Mutating an antibody Fv against the HigB toxin

The target is HigB from Pseudomonas, the mRNA-degrading endonuclease of the HigAB toxin-antitoxin module.

Target sequence: MHLLGRDKLGPLKGRDKGLDKWIVSWVSEVIHASWNDSADLLAQFPKAQQIASGIFRFCVVTGNYMIEVRVAFPQRVALITTLITIEESNGH

Starting Fv, heavy and light variable domains: VH: EVQLVESGGGLVQPGGSLRLSCAASGFTIRDYAMHWVRQAPGKGLEWVASIELIIGNKYYADSVKGRFTISADTSKNTAYLQMNSLRAEDTAVYYCARAEPKRPNRLIYWGQGTLVTVSS VL: DIQMTQSPSSLSASVGDRVTITCRASQSINNNLAWYQQKPGKAPKLLIYSASTLQSGVPSRFSGSRSGTDFTLTISSLQPEDFATYYCQQEWSEPPTFGQGTKVEIK

Predicted complex (target, then binder):
């Protein structure tokens, strides 16, 4: 996938070595992925939450954050739109 | 302040062409999904087309595919709807709408509309 | 495309009445539903998004609810300014699709 909006991950960088490794791995997995549909995405990331068609939230390894991504499968684009803290994601 | 101003509507003969413009202010159109929605006289809302520049997508209603082209000019902060091979059933008020940045199908801001009349 | 079936097509009510309008999606859309109000000669105005969240500046007499693929707009006490046509719209996927509309007439 062509990954856009990586600057949105800036607040997570340099906080923890395990988090930094997770971000590098997650970015690599997304860039090298060739998802045709939501089923392919959810097979690779079974804990991801589908919010709407082409909109997914990925759980960050620490469980304190989620990454919200706009995915256009035909265009092979994944756009990071928001970094969510757990307090925001757990708000009903 | 977010504003959308449609223009380019008018009277046109069947088979003719018009280009509608949606001049945007208070935001950068590159960052948002932009939509055209039309309403025939006394009828409901019908979605026509959308463009999302960042992800490079365009969508069209089946009723307009091959006849209408949505585009945008980021230097003018303006979206366009090129309408070719116009038919009487294309007679409507055409609205431009902007989506939320995170929800491309949530249409928050609407322009005033521009009337297109296709008549002999 | 996701079809939105809206009912009734029109209704007449008195000032102070409780009014309900329903909308059904042809598939699951979770809470991805918007309600619009349109007055004659004006653009649609967003009232509710995410099924139940009031847009800023919308009176509290408007509310939205969801049960599965069934959605309801409620006006708890109809006012003279609520004479309008109301549309549901699914915000789940492209293309966004609208219900047929409900014309609310004040007796």
């Amino acid at each position: 996938m062509h990954l856009l909006g990586r600057d949105k991950l800036g607040p997570l960088k340099g906080r923890d070595k395990g988090l930094d490794k997770w971000i590098v791995s997650w970015v690599s997995e997304v860039i090298h992925a060739s998802w045709n549909d939501s089923a392919d995405l959810l097979a690779q990331f079974p804990k991801a939450q589908q919010i709407a068609s082409g909109i997914f939230r990925f759980c960050v390894v620490t469980g304190n954050y989620m990454i919200e991504v706009r995915v256009a499968f035909p265009q092979r684009v994944a756009l990071i739109t928001t970094l969510i803290t757990i307090e925001e994601s757990n708000g009903h | 302040e977010v504003q959308l101003v449609e223009s380019g509507g008018g009277l046109v003969q069947p088979g003719g062409s018009l280009r509608l413009s949606c001049a945007a202010s208070g935001f950068t159109i590159r960052d948002y999904a932009m939509h055209w929605v039309r309403q025939a006289p006394g009828k409901g809302l019908e979605w026509v087309a959308s463009i999302e520049l960042i992800i490079g997508n365009k969508y069209y209603a089946d009723s307009v595919k091959g006849r209408f082209t949505i585009s945008a000019d980021t230097s003018k902060n303006t979206a366009y709807l090129q309408m070719n091979s116009l038919r009487a059933e294309d007679t409507a008020v055409y609205y431009c709408a902007r989506a939320e940045p995170k929800r491309p199908n949530r249409l928050i801001y609407w322009g005033q509309g521009t009337l297109v009349t296709v008549s002999s | 495309d996701i079809q939105m079936t809206q009912s009734p097509s029109s209704l007449s009510a008195s000032v102070g009445d409780r009014v309900t309008i329903t909308c059904r999606a042809s598939q699951s859309i979770n809470n991805n539903l918007a309600w619009y109000q349109q007055k004659p000669g004006k653009a649609p105005k967003l009232l509710i998004y995410s099924a139940s969240t009031l847009q800023s500046g919308v009176p509290s007499r408007f509310s939205g609810s969801r049960s599965g693929t069934d959605f309801t707009l409620t006006i708890s006490s109809l006012q003279p300014e609520d004479f309008a046509t109301y549309y549901c719209q699914q915000e789940w996927s492209e293309p966004p699709t609208f219900g047929q509309g409900t014309k609310v007439e004040i007796k």

Residues are numbered sequentially along each chain, without an antibody numbering scheme. All structures and binding effects here are computed, and only experiments could confirm them.

The site lies mostly on the target's strands and offers nonpolar side chains such as Ala72, Val77 and Leu79 alongside the charged Arg57, Glu68 and Arg70. At the start, heavy Ile54 and Ile55 rest on target Leu79, with the latter also covering Ala72. Heavy Glu52 and light Glu94 form salt bridges with target Arg70, and heavy Pro104 lies against it. Heavy Arg103 pairs with target Glu68, while heavy Lys102 packs and hydrogen-bonds with target Thr82. Light Trp92 lies across target Gln50, Ala52 and Ser53, and light Asn32 hydrogen-bonds to the backbone of target Ile51. Each round mutates the running best, initially this design, and is judged against it.

Round 1. Valine in place of heavy Gly56 and lysine in place of heavy Arg103 give a large predicted loss. Val56 makes a backbone hydrogen bond to target Gln75, which glycine only grazed. Lys103 keeps the positive charge but gives up the salt bridge to target Glu68, merely brushing target Ile51, Ala52 and Ile55. The missing bridge is a plausible cause, though the two mutations are not separated.

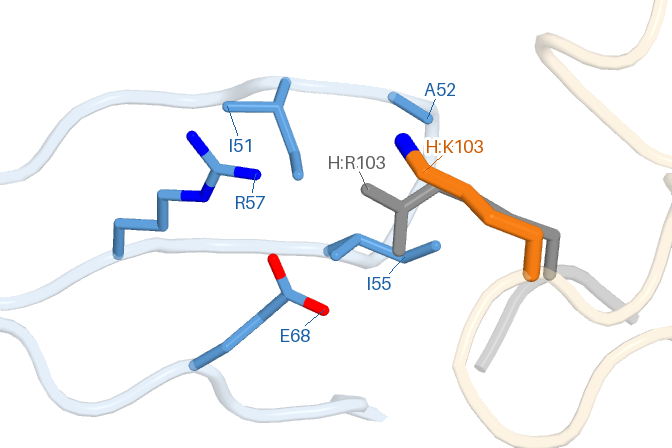
Lysine in place of heavy Arg103 near target Ile51, Ile55, Arg57 and Glu68, with the old side chain gray, the new one orange and target residues blue. Only one of the repeated predictions is pictured each time, with dashes for its possible hydrogen bonds; the text follows the consensus of the predictions, so the two can differ.

Round 2. With arginine in place of light Trp92 and glutamine in place of light Glu94, the Fv is expected to be a much weaker binder. It has no reliable modelled position on the target, so only the old contacts can guide us. The mutations remove a broad ring from target Gln50, Ala52 and Ser53 and a negative charge from beside target Arg70, and either could matter.

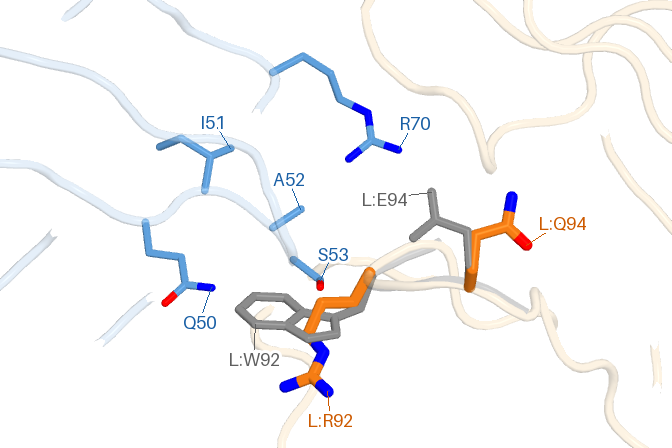
Arginine in place of light Trp92 and glutamine in place of light Glu94, laid onto the earlier pose near target Gln50, Ala52, Ser53 and Arg70.

Round 3. Valine in place of heavy Ile55, alanine in place of heavy Gly56 and histidine in place of light Trp92 bring a large predicted loss. The pose is again uncertain. Valine is shorter than the isoleucine that covered target Ala72 and Leu79, and histidine is smaller and more polar than tryptophan, so two packing patches may suffer at once.

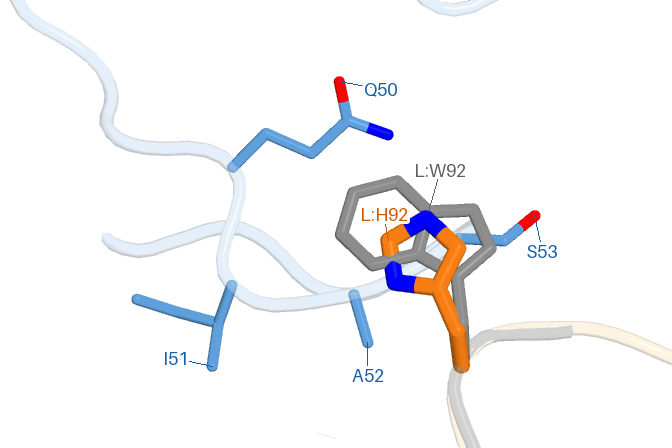
Histidine in place of light Trp92, superimposed on the earlier pose beside target Gln50, Ile51, Ala52 and Ser53.

Round 4. Leucine in place of heavy Ile55, with lysine in place of light Trp92, is expected to make a far weaker binder. No trustworthy complex emerges. Leucine keeps the size of isoleucine but branches differently, which could alter the fit on target Ala72 and Leu79. Lysine is the more drastic change, replacing a flat ring with a flexible charged chain.

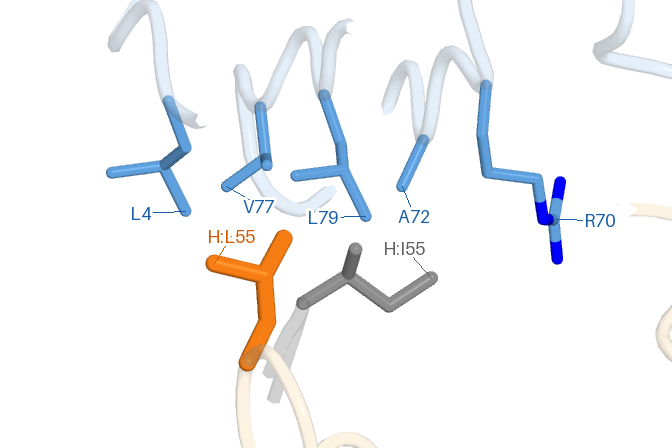
Leucine in place of heavy Ile55, laid onto the earlier pose among target Leu4, Arg70, Ala72, Val77 and Leu79.

Round 5. Phenylalanine in place of heavy Arg103 produces a predicted loss. The ring packs against target Ile51 and Ile55 and removes the positive charge that sat near target Arg57, but it cannot pair with target Glu68. Because this mutation comes alone, it suggests that the salt bridge is worth more than the new packing and the relief of repulsion together.

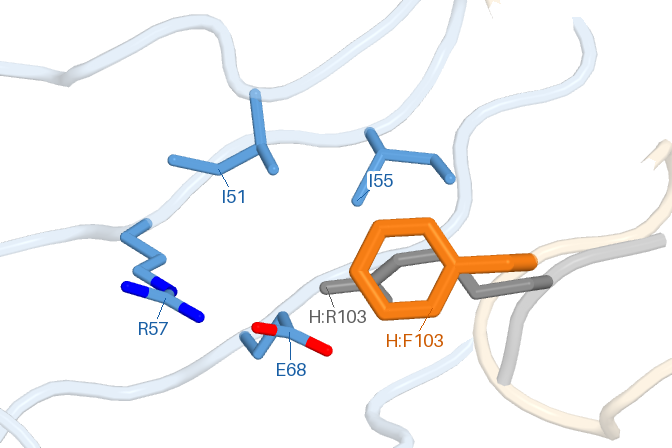
Phenylalanine in place of heavy Arg103, with target Ile51, Ile55, Arg57 and Glu68.

Round 6. With threonine in place of heavy Asn57, the Fv is expected to be a stronger binder. Asparagine only skimmed target Arg70 and Gln75, whereas threonine packs against Gln75. Its compact, branched side chain probably fits this spot more closely, and the gain comes even though heavy Lys102 stops packing on target Thr82. This design becomes the running best.

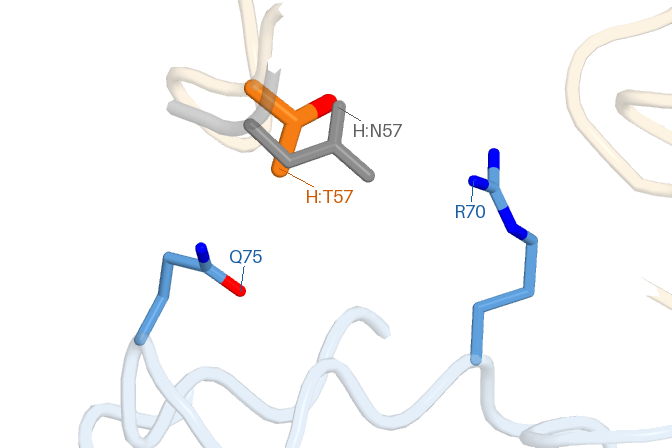
Threonine in place of heavy Asn57 beside target Arg70 and Gln75.

Round 7. Valine in place of heavy Ile54 and glycine in place of light Asn30 lead to a predicted loss. Valine still rests on target Leu79, while glycine gives up a faint contact with target Gln50. Heavy Ile55 even gains packing on target Val77, as does light Trp92 on target Ile51, so the contacts do not readily explain the result.

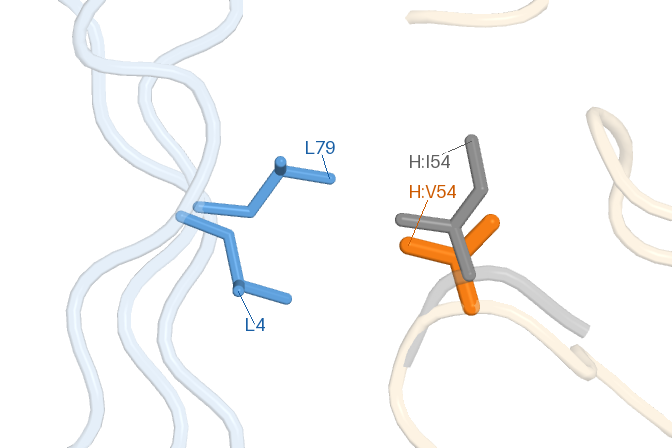
Valine in place of heavy Ile54 next to target Leu4 and Leu79.

Round 8. Glutamate in place of heavy Tyr59, leucine in place of heavy Pro104 and lysine in place of light Trp92 cause a large predicted loss. The variant cannot be placed with confidence. Tyr59 had no lasting contact, but Pro104 lay against target Arg70 and may also stiffen CDR-H3. Losing the light-chain tryptophan is a suspect once more, although it never changes alone.

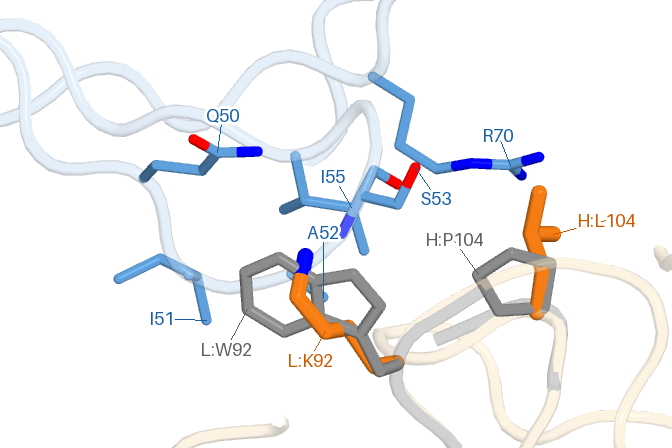
Lysine in place of light Trp92 and leucine in place of heavy Pro104, overlaid on the earlier pose with target Gln50, Ala52, Ser53, Ile55 and Arg70.

Round 9. A variant with methionine in place of heavy Thr57, aspartate in place of heavy Arg103 and methionine in place of light Glu91 is expected to be a much weaker binder. Its pose is unresolved. Aspartate puts a negative charge where arginine paired with target Glu68, which could turn attraction into repulsion. The threonine that fitted against target Gln75 is also gone, whereas light Glu91 had no stable contact to lose.

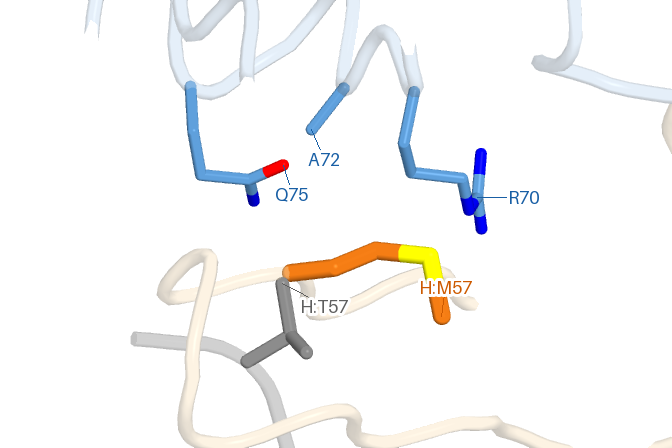
Methionine in place of heavy Thr57 near target Arg70, Ala72 and Gln75.

Round 10. Tyrosine in place of heavy Glu52 and lysine in place of light Ser93 result in a large predicted loss. There is no dependable pose to inspect. Ser93 only grazed target Ser53, but Glu52 formed a salt bridge with target Arg70 that a bulky, neutral tyrosine cannot reproduce, making it the likelier source of the loss.

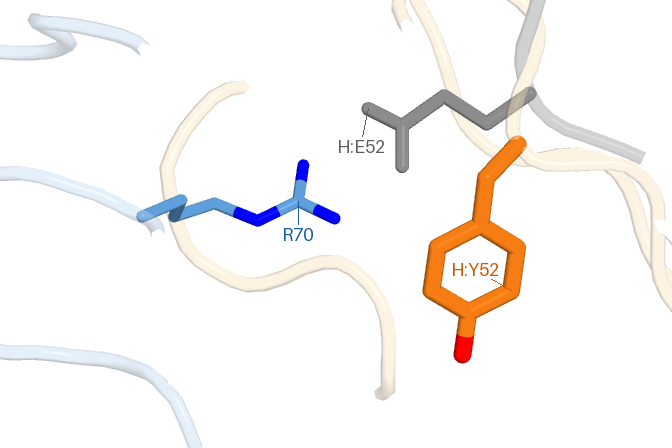
Tyrosine in place of heavy Glu52, laid onto the earlier pose beside target Arg70.

Round 11. Leucine in place of heavy Lys102 and tyrosine in place of light Ser93 are expected to give a far weaker binder. Both original residues touched the target only lightly, lysine around Glu68, Thr81 and Thr82, and serine at Ser53. The new shapes might crowd the interface, but without a credible pose the cause stays open.

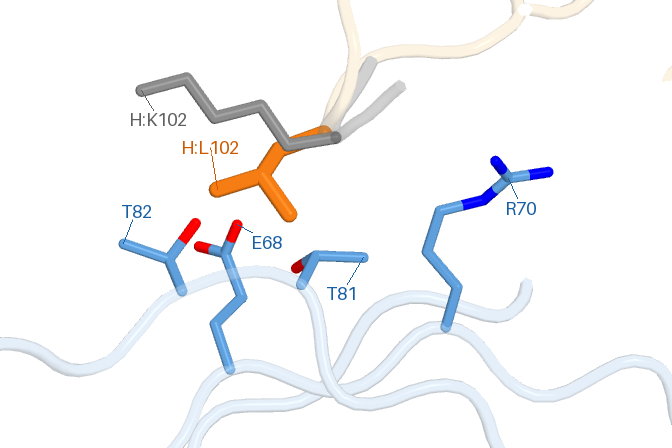
Leucine in place of heavy Lys102, superimposed on the earlier pose with target Glu68, Arg70, Thr81 and Thr82.

Round 12. Tryptophan in place of heavy Tyr59, aspartate in place of heavy Arg103 and aspartate in place of light Ser93 yield a large predicted loss. The binding geometry is uncertain here too. As in round 9, Asp103 might in principle attract target Arg57, but it forfeits the bridge to target Glu68. The other two mutations replace residues with little or no contact and may still contribute.

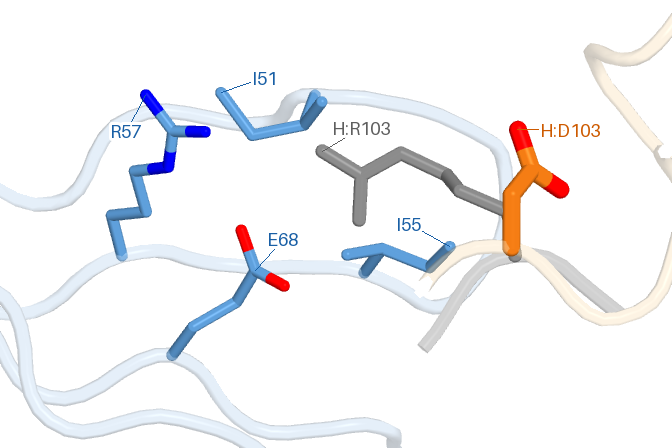
Aspartate in place of heavy Arg103, overlaid on the earlier pose near target Ile51, Ile55, Arg57 and Glu68.

Round 13. Leucine in place of heavy Ile54, leucine in place of heavy Gly56 and threonine in place of heavy Lys102 bring a predicted gain. Leu54 keeps the contact with target Leu79, Leu56 adds a backbone hydrogen bond to target Gln75, and Thr102 packs on target Thr82, which lysine was only brushing. Heavy Ile55 gains packing on target Ala72 and Val77, and heavy Pro104 on target Ile55, although heavy Thr57 eases off target Gln75. The fit seems closer overall, with no single mutation shown to be responsible. All three carry forward into the new running best.

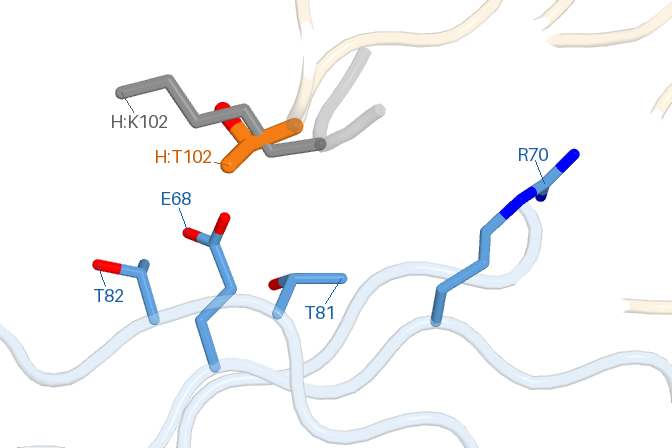
Threonine in place of heavy Lys102, with target Glu68, Arg70, Thr81 and Thr82.

Round 14. With methionine in place of heavy Leu54, lysine in place of heavy Arg103 and aspartate in place of light Asn31, the Fv is expected to be a weaker binder. Methionine preserves the packing on target Leu79, and light position 31 makes no steady contact either way. Lysine again fails to bridge to target Glu68, hinting that the pairing needs arginine's reach and broad charged tip.

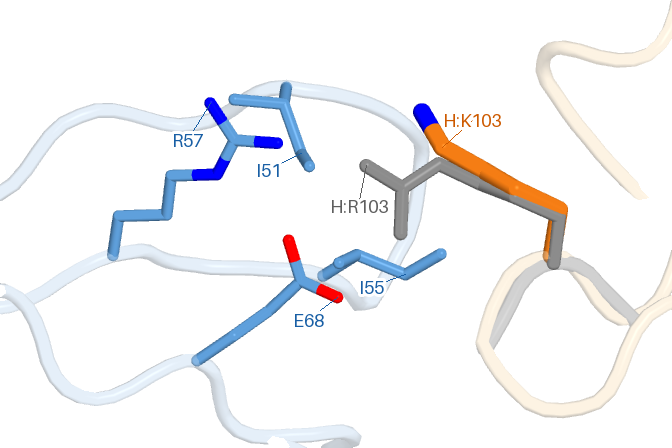
Lysine in place of heavy Arg103 among target Ile51, Ile55, Arg57 and Glu68.

Round 15. Glycine in place of heavy Ala99, lysine in place of heavy Thr102 and serine in place of light Thr53 add up to a large predicted loss. Lysine still packs on target Thr82, and the other two positions lack steady target contacts before and after. Heavy Pro104 does lose its packing on target Ile55. Glycine may loosen CDR-H3, but the contacts alone hardly account for so large a drop.

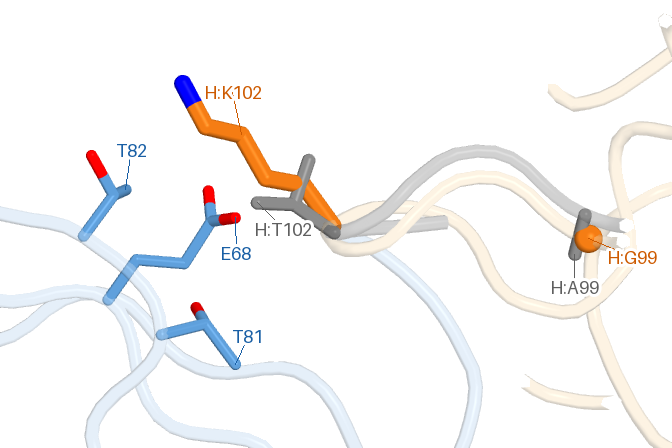
Lysine in place of heavy Thr102 and glycine in place of heavy Ala99, with target Glu68, Thr81 and Thr82.

Round 16. Methionine in place of heavy Leu56 and glutamine in place of light Glu91 are expected to make a stronger binder. Met56 keeps the backbone hydrogen bond to target Gln75 and now packs against it too, perhaps because an unbranched chain can lie along the glutamine. Light Gln91 skims target Ala52 as glutamate did, but without a charge. Either change could help, and both enter the running best.

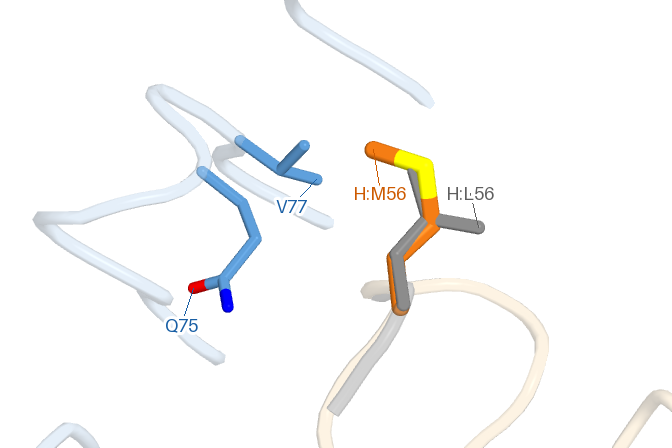
Methionine in place of heavy Leu56 beside target Gln75 and Val77.

Round 17. Valine in place of heavy Ile55, glycine in place of heavy Thr57 and glutamate in place of heavy Arg106 give a large predicted loss. Valine retains target Ala72, Val77 and Leu79 but no longer packs on Arg70. Glycine still grazes target Gln75, and heavy position 106 has no steady contact with either charge. New contacts from heavy Tyr59 to target Arg70 (a hydrogen bond) and from heavy Thr102 to target Thr81 do not compensate. Thinner packing or altered loop shape may be responsible.

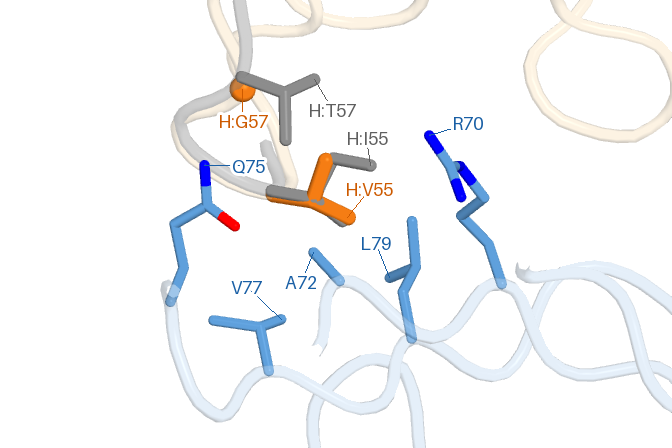
Valine in place of heavy Ile55 and glycine in place of heavy Thr57, with target Arg70, Ala72, Gln75, Val77 and Leu79.

The best design overall comes from round 16. It carries heavy Leu54, Met56, Thr57 and Thr102 with light Gln91, has a confidently modelled interface, and is expected to be a much stronger binder than the starting Fv.

Final sequence: VH: EVQLVESGGGLVQPGGSLRLSCAASGFTIRDYAMHWVRQAPGKGLEWVASIELLIMTKYYADSVKGRFTISADTSKNTAYLQMNSLRAEDTAVYYCARAEPTRPNRLIYWGQGTLVTVSS VL: DIQMTQSPSSLSASVGDRVTITCRASQSINNNLAWYQQKPGKAPKLLIYSASTLQSGVPSRFSGSRSGTDFTLTISSLQPEDFATYYCQQQWSEPPTFGQGTKVEIK

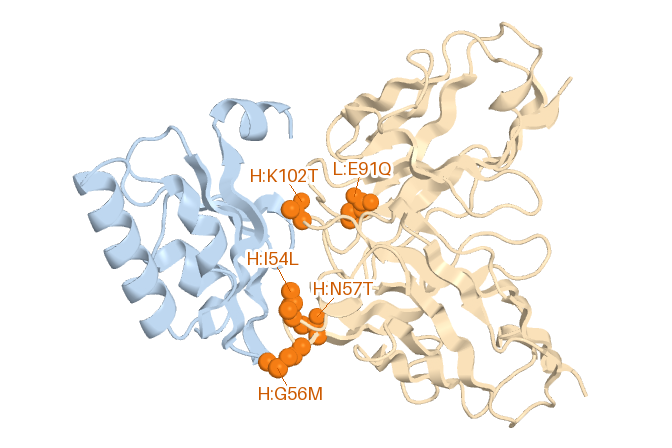
The whole final complex, with the target pale blue, the binder pale orange and side chains that differ from the start as orange spheres.

For this target, the predictions favor keeping the charged core: arginine at heavy 103 for target Glu68, and glutamates at heavy 52 and light 94 for target Arg70. They also favor tryptophan at light 92 over target Gln50, Ile51 and Ala52, with its backbone hydrogen-bonded to Ser53 and light Asn32 bonded to the Ile51 backbone. Heavy Leu54 and Ile55 supply aliphatic cover for target Ala72, Val77 and Leu79, and heavy Pro104 packs on target Ile55 and Arg70.

The predicted gains come around that core, with methionine at heavy 56 and threonine at heavy 57 near target Gln75, and a compact threonine at heavy 102 against target Thr82. Only the threonine at heavy 57 is shown to help on its own. The predictions argue against replacing heavy Arg103, even with lysine. More tentatively, since these changes come with others, they disfavor replacing light Trp92, removing either glutamate that pairs with target Arg70, or shortening heavy 54 or 55 to valine.